The target is a carbohydrate-binding domain-containing protein from Sphingobacterium: MKKILIICICFLISTSGYGQKKSKQPVVSLPAIDNVVIDGQLKEWSGKLTAVNQDSSWSYSVARNGEYLYAAVKIKDKELQRDVVRWGITLGVHGNVKKKDGAELIYPVADREDIRELAQSDEYKGQDIRQVLLNTARGYQISGFQSLVNGNLSFSNNYGIQAQIRIDEHDNLCYEAVLPVSRLAIDKDKGPVGIQLQLNTMWSVMARSARANKGRAVAGGRSYATPQMPKNQSKVQTEVWILTILEQN

The starting binder is a nanobody (VHH): EVQLVESGGGVVQPGGSLRLSCAASGFTFSGYDMYWYRQAAGIERELIASIGPGKRTNYVDSVKGRFTISRDNSENTMYLQMNSLRAEDTGLYYCAADLLLFVDPDHVDEWFYWGQGTLVTVSS

Structure prediction before any mutation:
């Protein structure tokens, strides 16, 4: 029996494991969108963005047509903008949300050698540092796409993967991306997929590195239960998940 | 010259409290992310807390709820209030700043400015 789609939505979703442990997040249909020009201009998304956090520090939307999945992100908050130009945005499509086992696109990814040169030369003085860092990106970081090698993918690829990011006239950071559905290794028989949008921070990138590589031993090797105090109200959600059924073809 | 100077370390019994300070000079303190790291004997430094220019905070799970990072931009000082201390909290505590806007998480030691550390010992 097919799942019954329930349009009753609870949007107070914490970034910590709430949807993963209890599976209370609804499965939704993605809105349809015509072919979008990926240029970092979000006018095709006008009125379609969902705000995140109480202060609407950023907003997003995910949409599709028969061939492509599209994502848009607008970031107002300056600290989040500084994080994103350093660490990028992860757009992921996963069959297993806990394992994060699917396709991932990370962009922008600043080039380490260019940053080292900029830091030593002070050439960036008097320039908008956000734009300086964005200009160092040399491609997309990809993993888990069907028939594509993990690693750096050229901006001029023919695989249907694109993203663009720009600073708009209101001083917001604007991101658009497209993924070909045919490149997402989706098992229809396993039910819905999780679409991930993560504004990366140093914390999220370090957590990702620990998961992908050998972990580092922490002193002690004992397991301790620690009571959690209530979180500071200034905590900012930087990750959203959308559960959906994504048809190939 | 950029300087970060930690203070407030010492010896304390389990369950006790300490407040660490990091005095900053040589840059516009209020404009930058600030970090606390700790290093136990024989292991690499680990990030434990961060605070942004707008005072947004983050913590690792092992200290969340026990430690509080804060900043006073008028005094160019960052703090770490450490409560309910445990033996595994023993180590050198460093403050750090990312003044060069580096983006390589695998090489933060190469790009961050660091203090010299203050020792915290938790022993019964």

The site is largely helical. It offers acidic target residues (Asp77, Glu79, Asp83), arginines (Arg82, Arg86, Arg112, Arg116), and hydrophobic surfaces around Ile115 and around Met202 and Trp203. Numbering runs sequentially along each chain, without an antibody scheme.

All structures, and the effect of every mutation, are computed predictions rather than measurements. Each variant is made from, and compared with, the reference: the best design so far.

## Variant 1: position 103

Problem: What does Val103→Gln do in the binder's CDR3 loop?

Solution: It is expected to hurt. Glutamine replaces a small hydrophobic side chain with a polar one, but neither design docks convincingly, so contacts cannot explain the result.

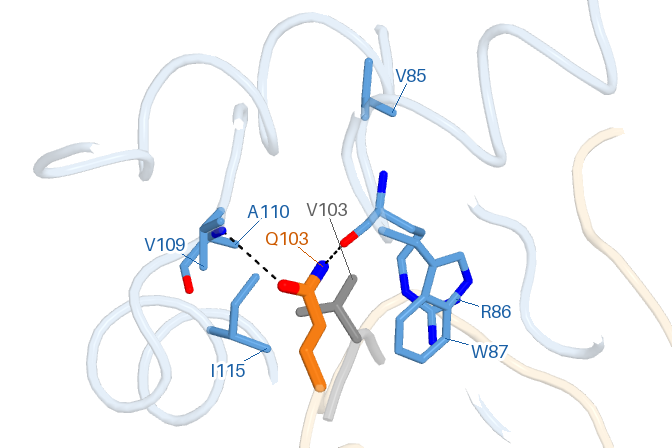
Val103→Gln, with the old side chain gray, the new one orange, and target residues including Arg86, Trp87 and Ile115 blue. In every panel, a dashed line is a polar contact in that particular model; the text follows the consensus of the predictions, so the two can differ.

## Variant 2: position 58

Problem: How does Asn58→Thr fare in CDR2?

Solution: By the model, this variant is less likely to bind. Both side chains are small and polar, and with the pose still uncertain, the cause is unclear.

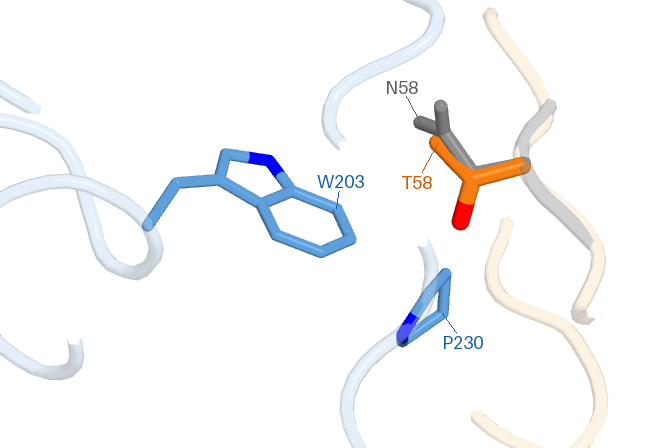
Asn58→Thr near target Trp203 and Pro230, with the old binder laid onto the new pose.

## Variant 3: position 98

Problem: Does Asp98→Trp in CDR3 help or hurt?

Solution: A weaker binder is expected. A charge gives way to a bulky ring, but there is no reliable pose to show which change matters.

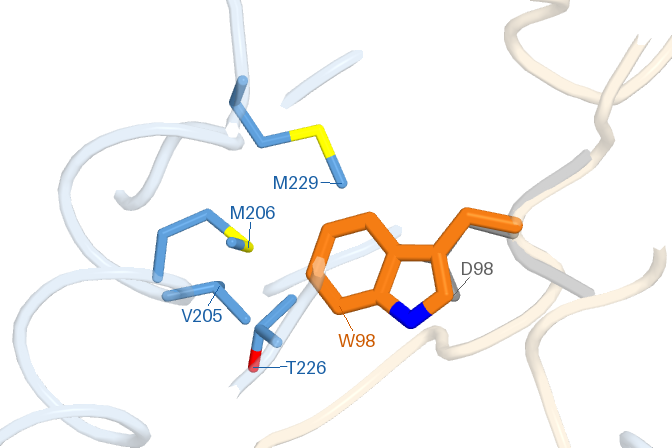
Asp98→Trp near target Val205, Met206 and Met229, with the old binder laid onto the new pose.

## Variant 4: positions 50 and 98

Problem: What follows from Ser50→Val in CDR2 with Asp98→Asn in CDR3?

Solution: The pair is expected to hurt, leaving the start as the reference. A hydroxyl and a charge disappear together, and the unsettled pose cannot separate their effects.

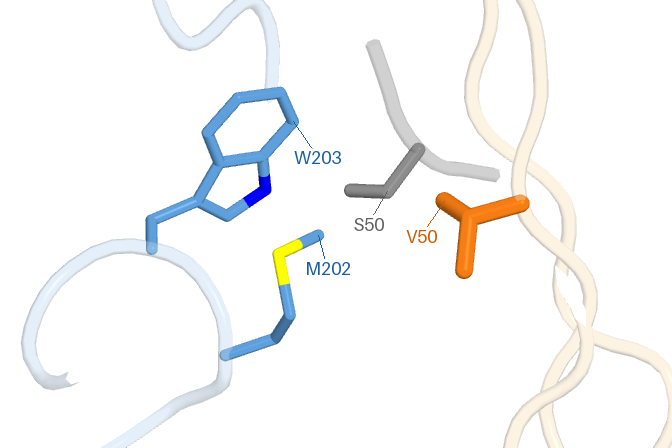
Ser50→Val near target Met202 and Trp203.

## Variant 5: position 111

Problem: What does Trp111→Tyr do in CDR3?

Solution: It is expected to help, and this variant becomes the reference. The nanobody now takes a well-defined pose, with Tyr111 hydrogen-bonded to target Arg116. That bond may help settle the loop in this sequence.

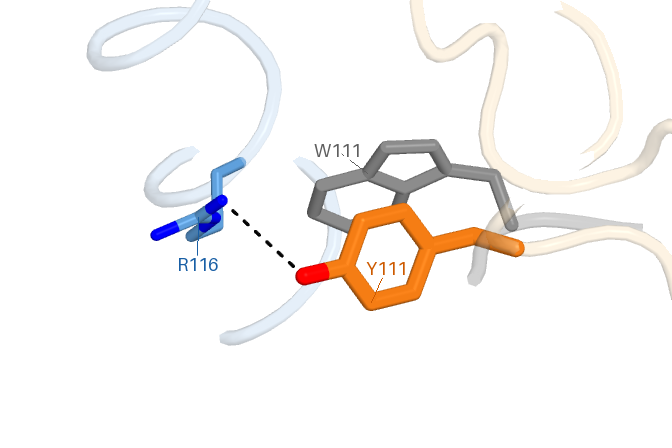
Trp111→Tyr beside target Arg116.

## Variant 6: positions 56 and 112

Problem: How do Arg56→Leu in CDR2 and Phe112→Leu in CDR3 fare together?

Solution: The variant is expected to be a weaker binder. In the reference, Arg56 forms a salt bridge with target Asp83 and rests against Glu79 and Val236, while binder Phe112 lies on target Met202. With two leucines the pose becomes uncertain, perhaps through losing the charge, the ring or both.

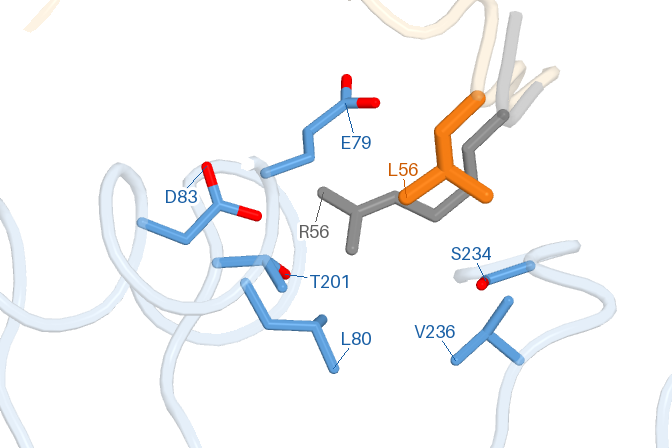
Arg56→Leu near target Glu79, Asp83 and Val236.

## Variant 7: positions 31, 98 and 99

Problem: What happens with Gly31→Asp in CDR1 plus Asp98→Tyr and Leu99→Asp in CDR3?

Solution: Binding is more likely, by the model, and all three carry forward. Position 31 goes from grazing target Arg82 to bonding with it through the backbone. Position 98 trades a salt bridge with target Arg86 for packing against Met202, and position 99 moves its faint contact from target Tyr124 to Arg86.

The pose also shifts: binder Asp33 escapes the like charge of target Asp83, while binder Tyr35 and Leu47 leave target Met202 and Trp203 for Pro230 and Gln228. Extra acids plausibly suit the arginines, but no single mutation can be credited.

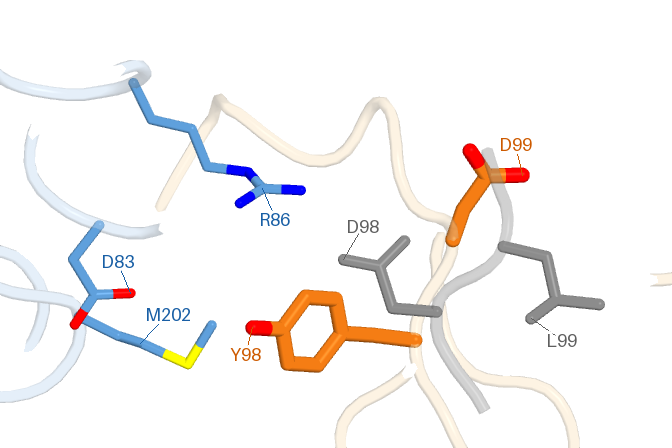
Asp98→Tyr and Leu99→Asp near target Asp83, Arg86 and Met202.

## Variant 8: position 104

Problem: Does the extra methylene of Asp104→Glu in CDR3 matter?

Solution: It is expected to hurt. Either acid packs against target Arg112 and forms a salt bridge with it, so local contacts do not explain the difference. The pose does move, returning binder Tyr35 and Leu47 to target Met202 and Trp203, and bringing binder Asp33 back near target Asp83, where repulsion may contribute.

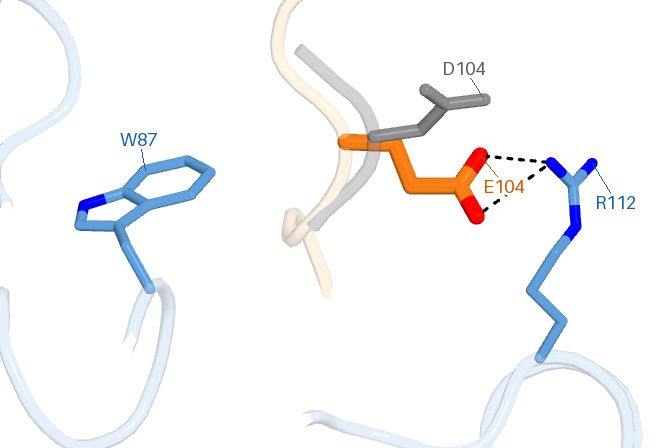
Asp104→Glu near target Trp87 and Arg112.

## Variant 9: positions 35 and 101

Problem: What comes of Tyr35→Lys in CDR1 with Leu101→Gly in CDR3?

Solution: A far weaker binder is expected. The reference sets Tyr35 against target Met229 and Pro230, and nestles Leu101 among target Ile115, Leu118, Ala119 and Tyr124. The variant has no dependable pose, probably because hydrophobic packing is lost at one or both positions.

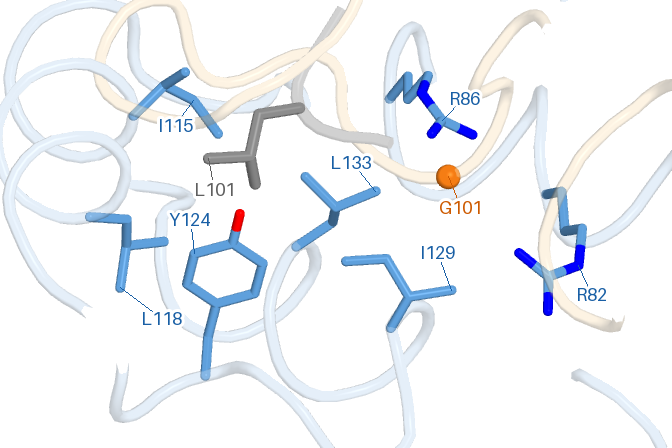
Leu101→Gly near target Ile115, Leu118 and Tyr124, with the variant laid onto the reference pose.

## Variant 10: position 101

Problem: How does Leu101→Tyr fare on its own?

Solution: The model makes binding far less likely. Leucine's packing in the target's Ile115 patch gives way to an unresolved pose. Tyrosine is larger, flatter and more polar, which suggests that this patch prefers a compact aliphatic side chain.

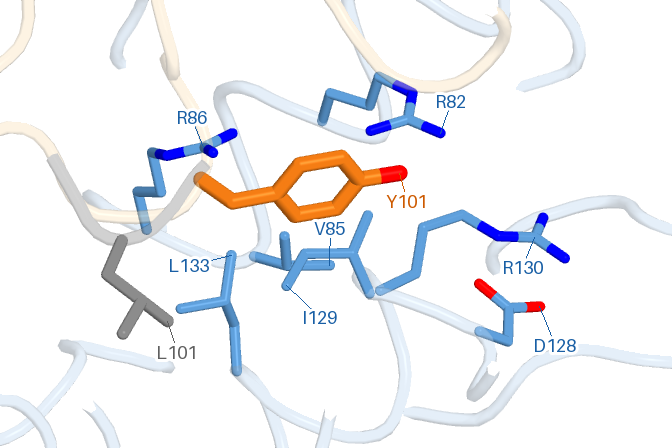
Leu101→Tyr near target Arg82, Arg86 and Ile129, with the variant laid onto the reference pose.

## Variant 11: position 111

Problem: What does the reversal Tyr111→Trp do in the present CDR3?

Solution: It is expected to give a stronger binder, which becomes the reference. Tyr111 by now has no consistent partner, whereas tryptophan covers target Ile115 and Ala119. Binder Asp33 gains a salt bridge with target Arg82, and binder Tyr35 and Leu47 regain target Met202 and Trp203. Since variant 5 favors the opposite exchange, the preferred ring apparently depends on the surrounding sequence.

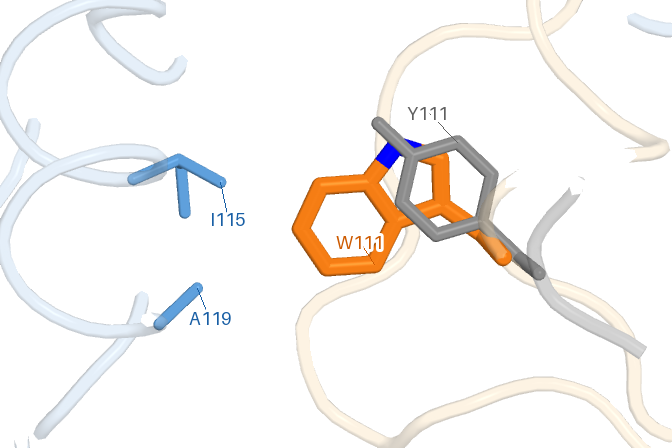
Tyr111→Trp beside target Ile115 and Ala119.

## Variant 12: positions 53, 58 and 104

Problem: What results from Pro53→Ser and Asn58→Tyr in CDR2 with Asp104→Ser in CDR3?

Solution: Together they are expected to hurt greatly. Where Pro53 leans on target Glu79, serine hydrogen-bonds to Glu79 and Arg82. However, position 58 leaves target Trp203 for Lys231 and Gln233, and Ser104 meets target Arg112 without a salt bridge. In the shifted pose, binder Leu47 and Ser50 also lose Trp203. These losses may outweigh the new bonds, though each mutation's share is unknown.

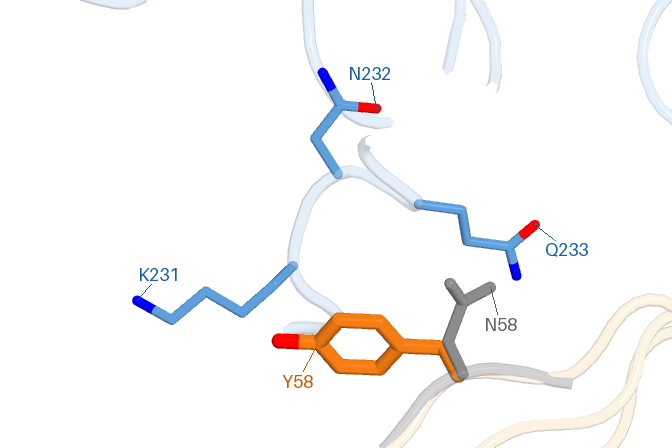
Asn58→Tyr near target Lys231, Asn232 and Gln233, with the old binder laid onto the new pose.

## Variant 13: positions 31, 32 and 108

Problem: How do Asp31→Asn and Tyr32→Val in CDR1 combine with Val108→Ile in CDR3?

Solution: Predicted binding is about the same, and the reference stays. Target Arg82 loses its backbone bond from position 31, its light contact with position 32 and its salt bridge with binder Asp33. Position 108 leaves target Met206 and only brushes Met202. New contacts may compensate: binder Leu47 reaches target Met206, and binder Arg56 pairs with target Asp83.

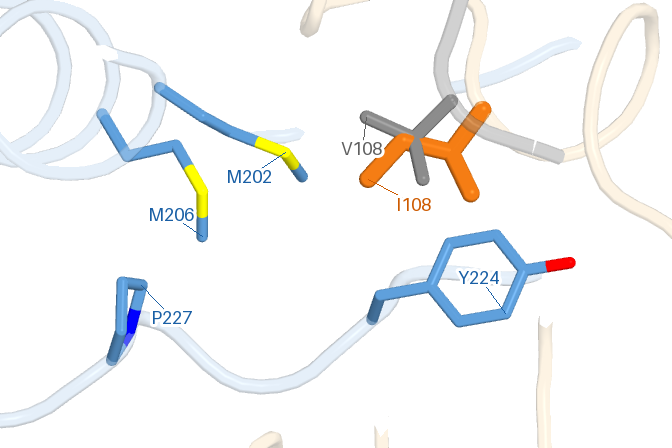
Val108→Ile near target Met202 and Met206.

## Variant 14: position 102

Problem: What is the effect of Phe102→Met in CDR3?

Solution: This variant is less likely to bind, by the model. Both residues lie against target Trp87 and Met202 and bond through the backbone to Arg86. Yet the pose shifts, drawing binder Leu47 and Ser50 off target Trp203. The rigid ring may hold the interface in place better than flexible methionine.

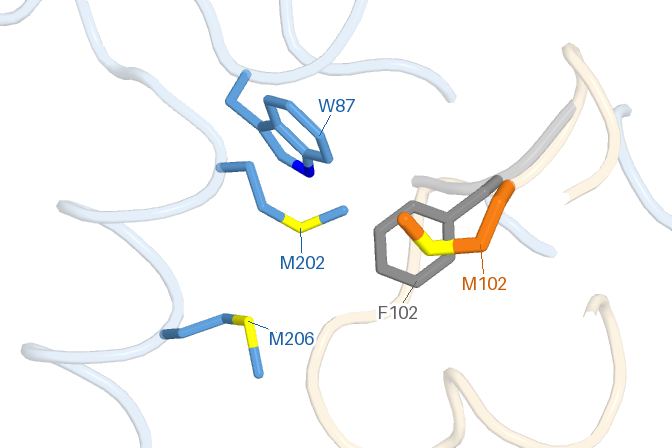
Phe102→Met near target Trp87, Met202 and Met206.

## Variant 15: positions 56 and 98

Problem: What happens with Arg56→Tyr in CDR2 and Tyr98→Asp in CDR3?

Solution: A far stronger binder is expected, and both mutations are kept. Arg56 forms salt bridges with target Asp77 and Glu79. Tyrosine instead hydrogen-bonds to Asp77 and extends the packing from Glu79 and Val236 to include Asp77 and Leu80.

Position 98 goes from resting against target Arg86 to forming salt bridges with both Arg82 and Arg86, and binder Asp33 also gains Arg86. Broader packing and better charge matching probably outweigh a few lost CDR3 contacts, but neither mutation is tested alone.

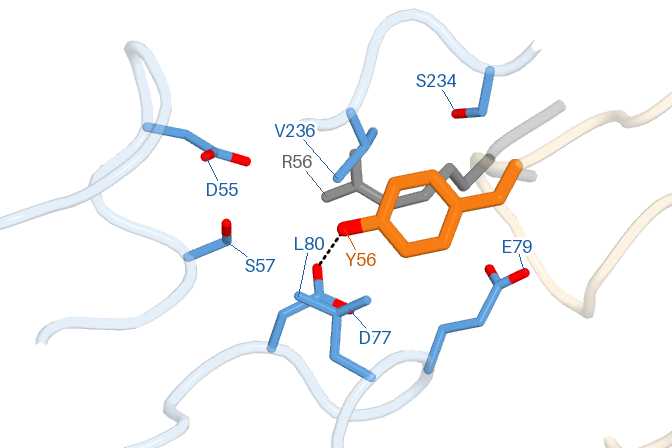
Arg56→Tyr near target Asp77, Glu79, Leu80 and Val236.

## What the target wants

The best design overall is variant 15: EVQLVESGGGVVQPGGSLRLSCAASGFTFSDYDMYWYRQAAGIERELIASIGPGKYTNYVDSVKGRFTISRDNSENTMYLQMNSLRAEDTGLYYCAADDLLFVDPDHVDEWFYWGQGTLVTVSS

It differs from the start by Gly31→Asp, Arg56→Tyr and Leu99→Asp, and is expected to be a far stronger binder, with a confidently modelled interface.

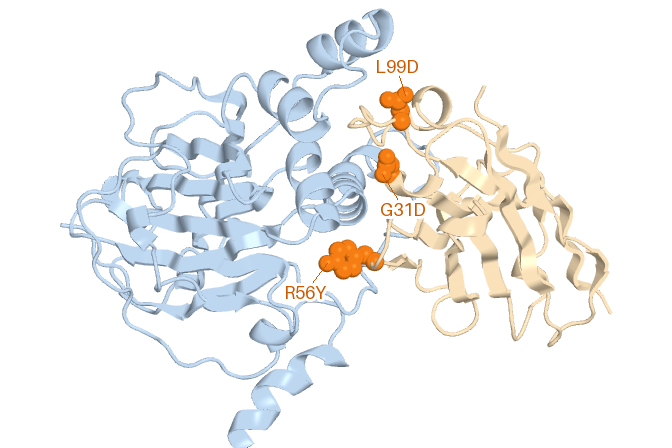
The final complex, with the target pale blue, the binder pale orange, and side chains that differ from the start as orange spheres.

The predictions favor acids facing the target's arginines: binder Asp33 and Asp98 against Arg82 and Arg86, and binder Asp104 against Arg112 and Arg116. Binder positions 31, 99 and 100 add backbone hydrogen bonds.

They also favor well-fitted hydrophobic side chains in CDR3: Leu101 and, in this context, Trp111 on the target's Ile115 patch, with aromatic Phe102 against target Trp87 and Met202. Binder Tyr56 offers a ring and a hydroxyl to the mixed surface around target Asp77, while binder Leu47, Ser50 and Asn58 surround target Trp203.

The predictions argue against tyrosine at 101, methionine at 102 and a longer acid at 104, and against combinations that strip hydrophobic packing or give up both the Arg112 salt bridge and the Trp203 contacts.